Researcher: The target is a Leotiomyceta EthD domain-containing protein: MPSYVTVVYPQGAKFNKDYYKSTHMPLVEAKWKQYGLKSWKVLYLPDDAPYTVEAILEFDNIGEFQTAASSPEAKEVLGDIENFSDKQPVIIAGDVAYSG

The starting antibody Fv is: VH: DVQLQESGPSLVKPSQTLSLTCSVTGDSFRILYWSWIRKFPGNRLEYMGYVNLFGLKYYNPSLKSRISITRDTSKNQYYLDLNSVTTEDTATYYCANGINNYWGQGTLVTVSA VL: DIVLTQSPATLSVTPGNSVSLSCRASQSVTRYFHWYQQKSHESPRLLIKYASTRASGIPSRFSGSGSGTDFTLSINSVETEDFGMYFCQQEGSDHDTFGGGTKLEIK

Predicted complex (target, then binder):
């Protein structure tokens, strides 16, 4: 069963959507594909939601995400966040328990 | 702007645990992994390890049995514990995020009887 | 362990001249290779990341090159504020290491 990583940026962040699309997400894919990143999608959330941008990343399993997150590549991915957001993301991950 | 500052004892006896705190102030959102690096007498640098925002940790294999790096996100602090120190652990200790160029001022810790 | 050997250990230069600092790895390393400067009584400062990309605020007289096992930091027209220690670093899948440093001093 796959694992999903949810990355949400707080509403009110000064968030550069063009940079995120053109630079950050391609960086994430290029650097984490080797660790089992299968797919991703980005949602722009309504202005009245508690978060403004959400990314959903799919990995083969939680161990692959943990490897990606502790890699040298992770420092590059995380270090890039200051280039598009002035607020820290909330990141949560888990294995799929069931699906419909 | 972000500032990192190390605090803790400047003198530790052999066989004791060296405990240091890194306090992060200002634009703390810029720090998403928290590293410790030390500089020995004679200008040799050693990367000790880090903890990241996922709670995942990396430790230098030469220190693996003795080191612990932890964080308290509610206080914007992260910690180094180095067990069973010897005089060879005498160094200036830096908390850092090197790739984004954030460094504390460094704190000299002397291990001496 | 990947050993980084910096040469020369000390480099004396007259301001205005150009220099190159060498860092050799005991085995091939990836692009996660960086250069730092540390002046007296200061914390290290990142100069070059990913072998050749200047860090923010670093003057253009600094440049990095190399890949695999051989890396070079070049300083074109050395200025008096450039004197100090220079360190290379590699980030590997198993652990990070630093070179022993090169001291750049006035001739």
């Amino acid at each position: 069963m796959p694992s999903y990583v949810t990355v949400v940026y707080p509403q009110g962040a000064k968030f550069n959507k063009d940079y995120y699309k053109s630079t950050h997400m391609p960086l994430v894919e290029a650097k984490w594909k080797q660790y089992g990143l299968k797919s991703w999608k980005v949602l722009y959330l309504p202005d009245d939601a508690p978060y403004t941008v959400e990314a959903i990343l799919e990995f083969d399993n939680i161990g692959e995400f943990q490897t990606a997150a502790s890699s040298p590549e992770a420092k590059e991915v995380l270090g890039d966040i200051e280039n598009f957001s002035d607020k820290q993301p909330v990141i949560i991950a888990g294995d799929v328990a069931y699906s419909g | 702007d972000v500032q990192l500052q190390e605090s803790g004892p400047s003198l530790v006896k052999p066989s004791q645990t060296l405990s240091l705190t890194c306090s992060v102030t200002g634009d703390s959102f810029r720090i998403l992994y928290w590293s410790w690096i030390r500089k020995f007498p004679g200008n040799r640098l050693e990367y000790m390890g880090y903890v990241n925002l996922f709670g995942l940790k990396y430790y230098n294999p030469s220190l693996k049995s003795r080191i612990s790096i932890t964080r308290d996100t509610s206080k914007n602090q992260y910690y180094l514990d180095l067990n069973s120190v010897t005089t060879e652990d005498t160094a200036t200790y830096y908390c850092a995020n090197g790739i984004n160029n954030y460094w504390g001022q460094g704190t000299l810790v002397t291990v001496s009887a | 362990d990947i050993v980084l050997t910096q040469s020369p250990a000390t480099l004396s230069v007259t301001p205005g001249n150009s220099v190159s600092l060498s860092c050799r790895a005991s085995q091939s390393v990836t692009r996660y290779f960086h250069w730092y400067q540390q002046k007296s009584h200061e914390s290290p400062r990142l100069l070059i990341k990913y072998a050749s990309t200047r860090a923010s605020g670093i003057p253009s007289r600094f440049s990095g090159s190399g890949s695999g096992t051989d890396f070079t930091l070049s300083i074109n027209s050395v200025e008096t504020e450039d004197f100090g220690m220079y360190f290379c670093q590699q980030e590997g899948s198993d652990h990070d290491t630093f070179g022993g440093g090169t001291k750049l001093e006035i001739k």

Where do they meet?

Modeller: Mostly on the target's helical stretch from Phe65 to Glu82, with a neighboring loop and strand residue Ile91. The structures and binding outcomes here all come from computation, not experiment. HC and LC mark the antibody's heavy and light chains, each numbered sequentially; residues without a chain label are the target's.

HC CDR1 and CDR2 cover a hydrophobic patch around Ala69, Leu78 and Ile91. Charges lie alongside it: Lys75 pairs with LC Glu91 and LC Asp96, Glu76 with LC Arg31, and Glu82 with HC Arg30. Each mutant is built on and compared with the incumbent, the best design so far.

Researcher: What does HC I99D, in CDR3, do?

Modeller: It ranks higher and becomes the incumbent. Isoleucine rests against Lys75, whereas aspartate only grazes it. Elsewhere, the HC Phe29 backbone gains a hydrogen bond to Gln88, HC Tyr33 reaches Leu78 and HC Phe54 reaches Trp32. HC Leu32 leaves Ile81, and HC Asn100 loses hydrogen bonds to Gly79 and Glu82. An acid may suit the nearby lysine, but no salt bridge forms, so the benefit could be indirect.

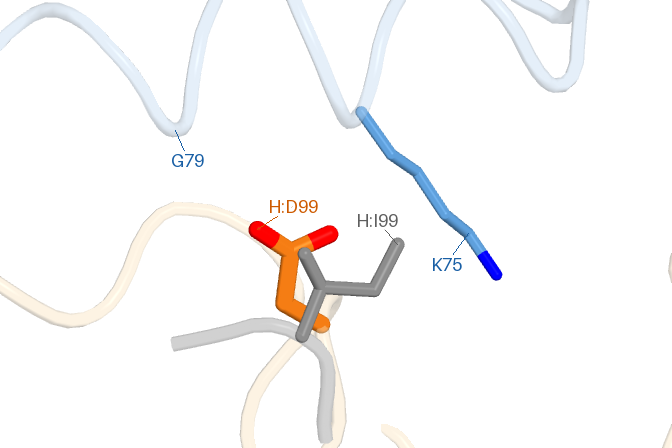
HC I99D beside Lys75 and Gly79, with the old side chain gray, the new one orange and target residues blue. Here and below, any dashes link polar atoms that lie close in one sampled model; the text goes by what most predictions agree on, which may be fewer bonds.

Researcher: And HC Y33E, in CDR1?

Modeller: Predicted affinity is about the same, so the incumbent stays. Tyrosine lies against Lys75 and Leu78; glutamate keeps only Lys75 but adds a salt bridge to it. HC Leu32 regains Ile81, while HC Phe29 loses its bond to Gln88. The gains and losses seem to cancel.

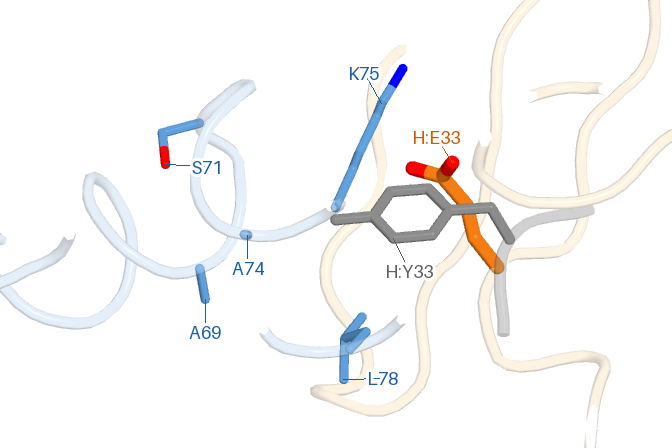
HC Y33E with Lys75, Leu78 and neighboring target residues.

Researcher: How does HC N52L, in CDR2, fare?

Modeller: It ranks far lower. Asparagine hydrogen-bonds to the Ala69 backbone, which leucine's side chain cannot do. That may be the cause, though the mutant has no reliable bound structure to inspect.

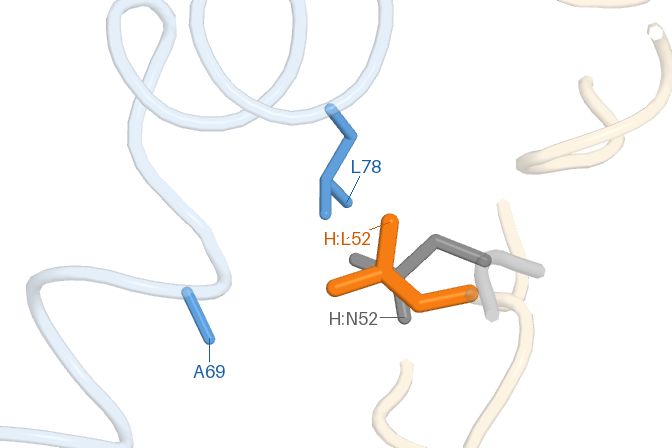
HC N52L near Ala69 and Leu78.

Researcher: What about HC G98D, in CDR3?

Modeller: The swap is computed to be unfavorable. Glycine just brushes Lys75, and aspartate finds no lasting partner. Hydrophobic contacts also disappear: HC Tyr33 with Leu78, HC Leu53 with Pro89, and HC Phe54 with Trp32.

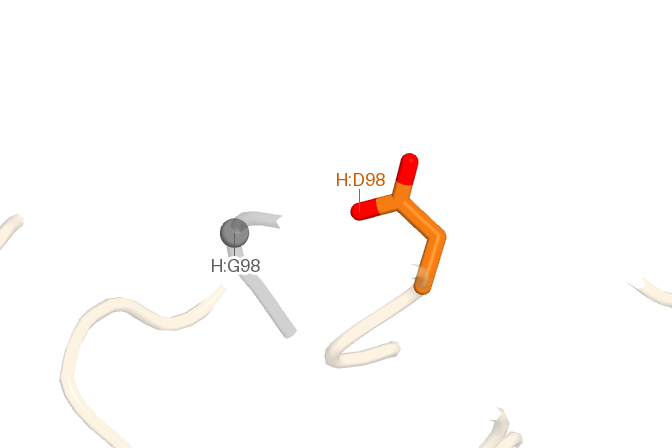
HC G98D, with the old binder overlaid on the new pose.

Researcher: And HC G98E?

Modeller: This mutant is predicted to bind worse than the incumbent. The longer acid does form a salt bridge with Lys75, and HC Tyr50 gains packing against Ser70, but the same hydrophobic contacts vanish. Both acids may disturb a fit that glycine allows, at a cost that a salt bridge does not repay.

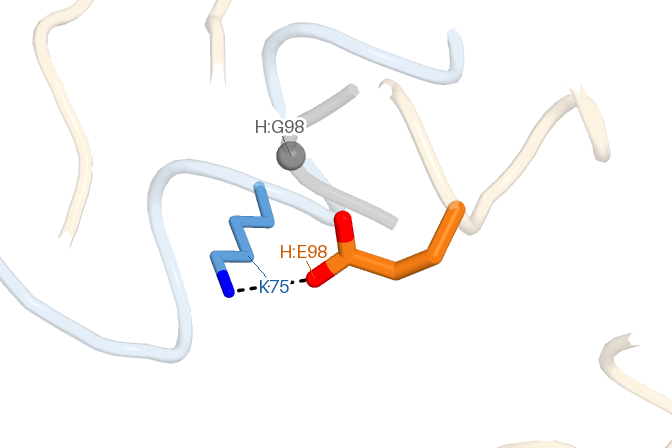
HC G98E and Lys75, with the old binder overlaid on the new pose.

Researcher: What happens with LC E91D, in CDR3?

Modeller: It ranks about level and is not kept. The shorter aspartate gives up glutamate's packing against Lys75 but preserves the salt bridge, suggesting that charge matters more than length here.

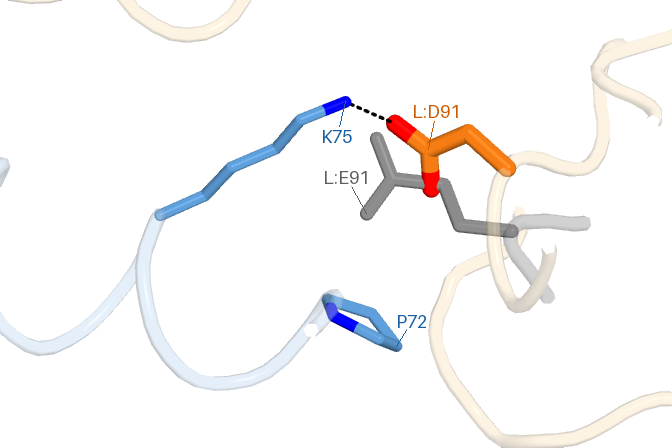
LC E91D beside Pro72 and Lys75.

Researcher: And LC Y50N, in CDR2?

Modeller: Predicted affinity is lower. The tyrosine ring leans on Glu76, while asparagine makes no stable contact, and LC Arg31 loses its salt bridge to Glu76 too. The ring may help hold that charge pair in place.

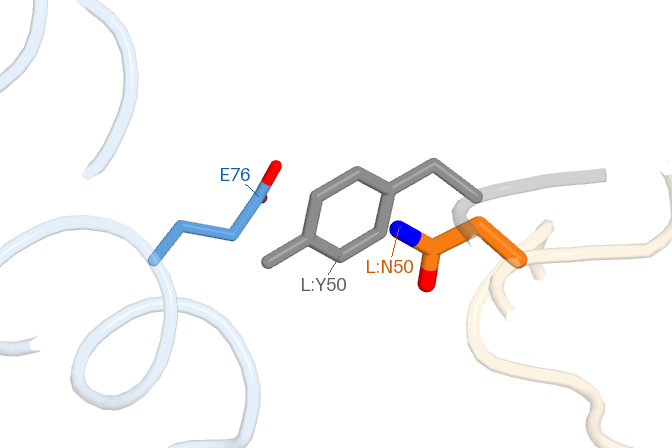
LC Y50N next to Glu76.

Researcher: What does HC I31H, in CDR1, do?

Modeller: It is less likely to bind, by the model. Isoleucine's backbone hydrogen-bonds to Gln88, but histidine has no persistent contact. HC Phe29 also loses Asp86 and its own Gln88 bond, and HC Tyr33 leaves Leu78. The isoleucine side chain probably helps by shaping the loop.

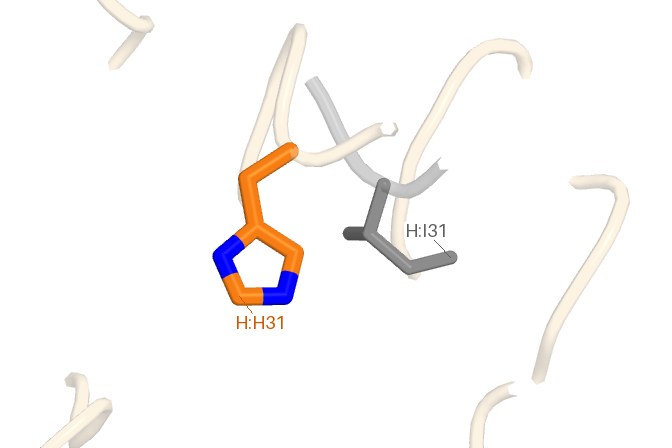
The old and new side chains of HC I31H.

Researcher: How about LC R31K, in CDR1?

Modeller: Predicted binding is essentially unchanged, and the incumbent remains. Either side chain forms a salt bridge with Glu76 and sits near the target's Lys31, so the attraction and the likely repulsion both persist.

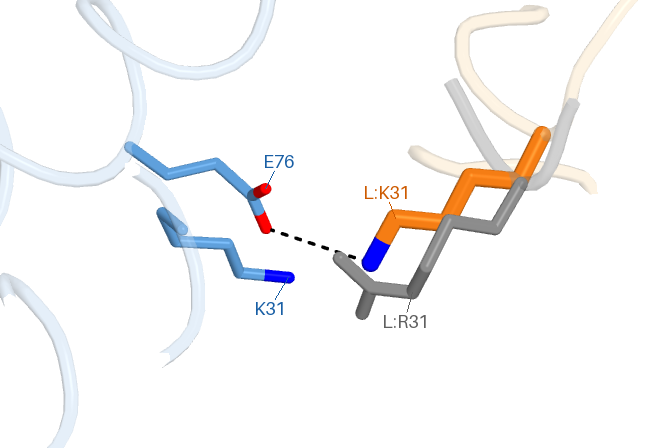
LC R31K with the target's Lys31 and Glu76.

Researcher: And HC L32V, in CDR1?

Modeller: It ranks far higher and takes over as incumbent, with HC I99D retained. Valine touches Leu78 just as leucine does, while HC Arg30 now packs against Glu82 and HC Asn52 against Leu78. A shorter hydrophobic side chain may let its neighbors settle closer, though these modest changes do not fully explain so large a gain.

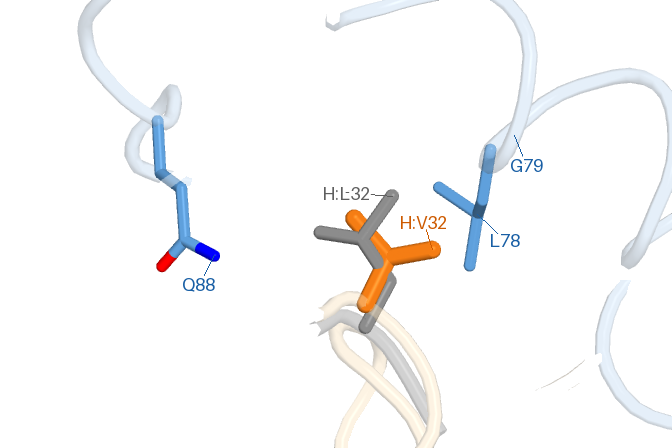
HC L32V among Leu78, Gly79 and Gln88.

Researcher: What comes of HC F54P, in CDR2?

Modeller: The mutant is predicted to bind better, so the swap is carried forward. Proline keeps phenylalanine's contacts with Ala69, Leu78 and Ile91 but gives up Trp32 and Phe65. HC Leu53 gains Gln88 and HC Leu56 gains Ser70, while HC Asn52 and HC Leu53 leave Leu78. Proline restricts the backbone, which may favor a loop shape worth more than the lost packing.

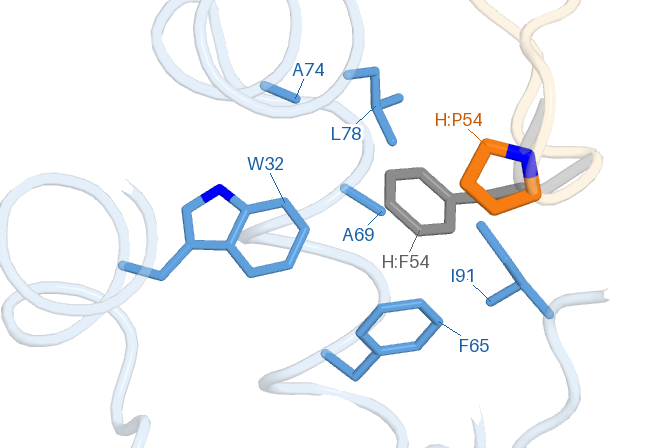
HC F54P with Trp32, Phe65, Ala69, Ala74, Leu78 and Ile91.

Researcher: And HC Y33L, in CDR1?

Modeller: Predicted affinity is far lower. In this incumbent, tyrosine spans Ala74, Lys75 and Leu78 and hydrogen-bonds to the Lys75 backbone; the leucine mutant cannot be placed with confidence. Since glutamate is tolerated in an earlier incumbent, the position may need a polar group that engages Lys75.

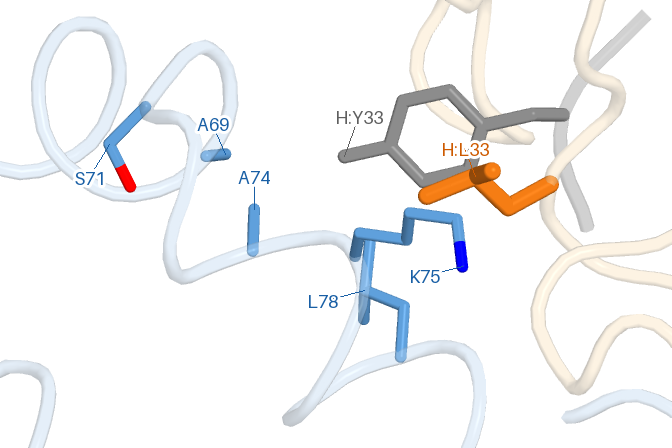
HC Y33L near Ala74, Lys75 and Leu78.

Researcher: What about HC F29S, in the same loop?

Modeller: It is computed to be strongly unfavorable. Phenylalanine lies against Glu82 and Asp86, with its backbone bonded to Gln88. With serine, no dependable binding arrangement emerges. Serine could make the same backbone bond, so the ring's bulk is probably what is missed.

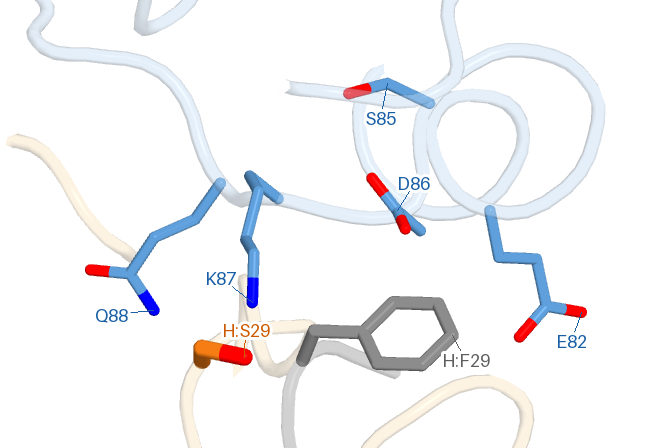
HC F29S beside Glu82, Asp86 and Gln88.

Researcher: How does LC G92I, in CDR3, do?

Modeller: It ranks much lower. Both residues only skim Pro72, so the contacts do not explain the drop. The loop may need glycine's small size or backbone freedom.

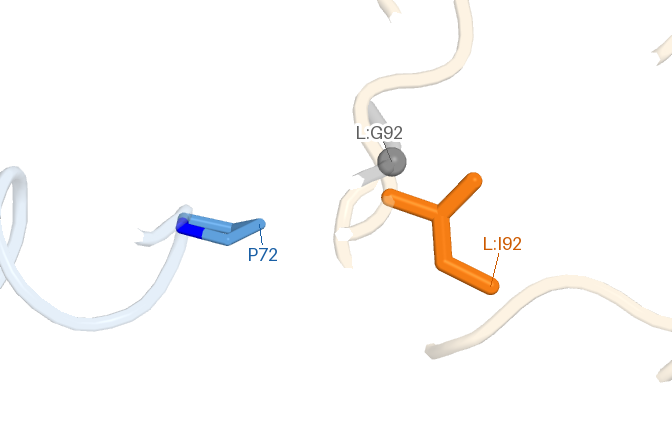
LC G92I next to Pro72.

Researcher: And HC N52V, in CDR2?

Modeller: By the model, it is far less likely to bind. Valine lacks the amide that bonds to the Ala69 backbone, and the mutant's placement is uncertain. Leucine and valine differ in size yet fare alike, which points to lost polarity.

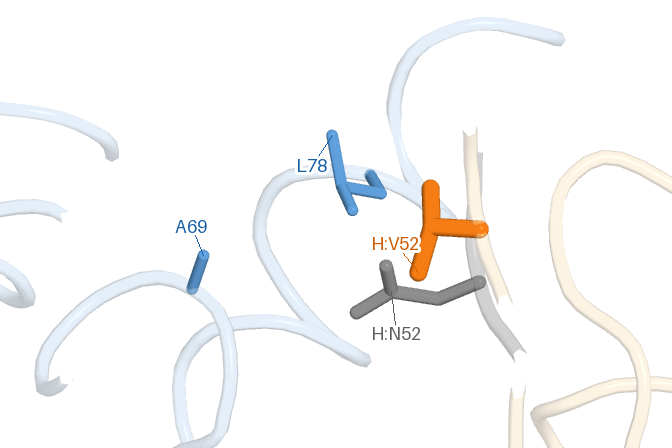
HC N52V near Ala69 and Leu78.

Researcher: Which design is best overall?

Modeller: The one carrying HC I99D, HC L32V and HC F54P. It ranks far higher than the start, and its interface is confidently predicted. Its sequence is: VH: DVQLQESGPSLVKPSQTLSLTCSVTGDSFRIVYWSWIRKFPGNRLEYMGYVNLPGLKYYNPSLKSRISITRDTSKNQYYLDLNSVTTEDTATYYCANGDNNYWGQGTLVTVSA VL: DIVLTQSPATLSVTPGNSVSLSCRASQSVTRYFHWYQQKSHESPRLLIKYASTRASGIPSRFSGSGSGTDFTLSINSVETEDFGMYFCQQEGSDHDTFGGGTKLEIK

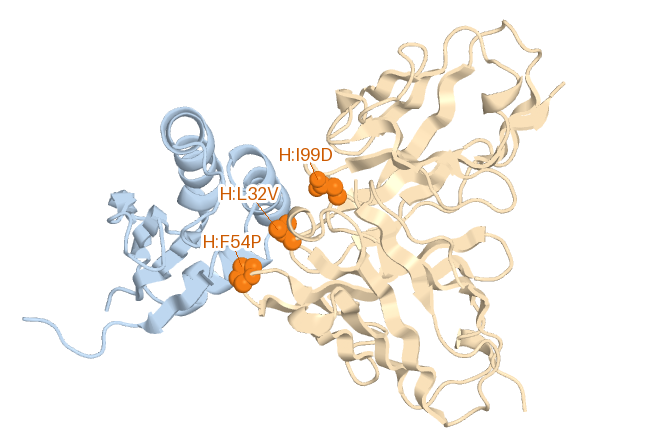
The final complex, with the target pale blue, the binder pale orange and the side chains changed by HC L32V, F54P and I99D as orange spheres.

Researcher: What does this target want from a binder?

Modeller: The predictions favor compact nonpolar residues on the Leu78 patch, namely HC Val32 and HC Pro54, with HC Leu53 and HC Leu56 alongside. They favor keeping the rings of HC Phe29, HC Tyr33 and LC Tyr50, the amide of HC Asn52 for the Ala69 backbone, and HC Ile31 in the loop facing Gln88.

Lys75 is met by acids at LC 91 and LC 96, and Glu76 by LC Tyr32 and a positive charge at LC 31. Either acid serves at LC 91, as does arginine or lysine at LC 31. Aspartate is preferred to isoleucine at HC 99, despite making little contact.

The predictions argue against aliphatic replacements for HC Asn52, leucine at HC 33, small polar residues at HC 29 or LC 50, acids in place of HC Gly98, and bulk at LC Gly92. On this surface, a new salt bridge brings no predicted gain when hydrophobic packing is lost with it.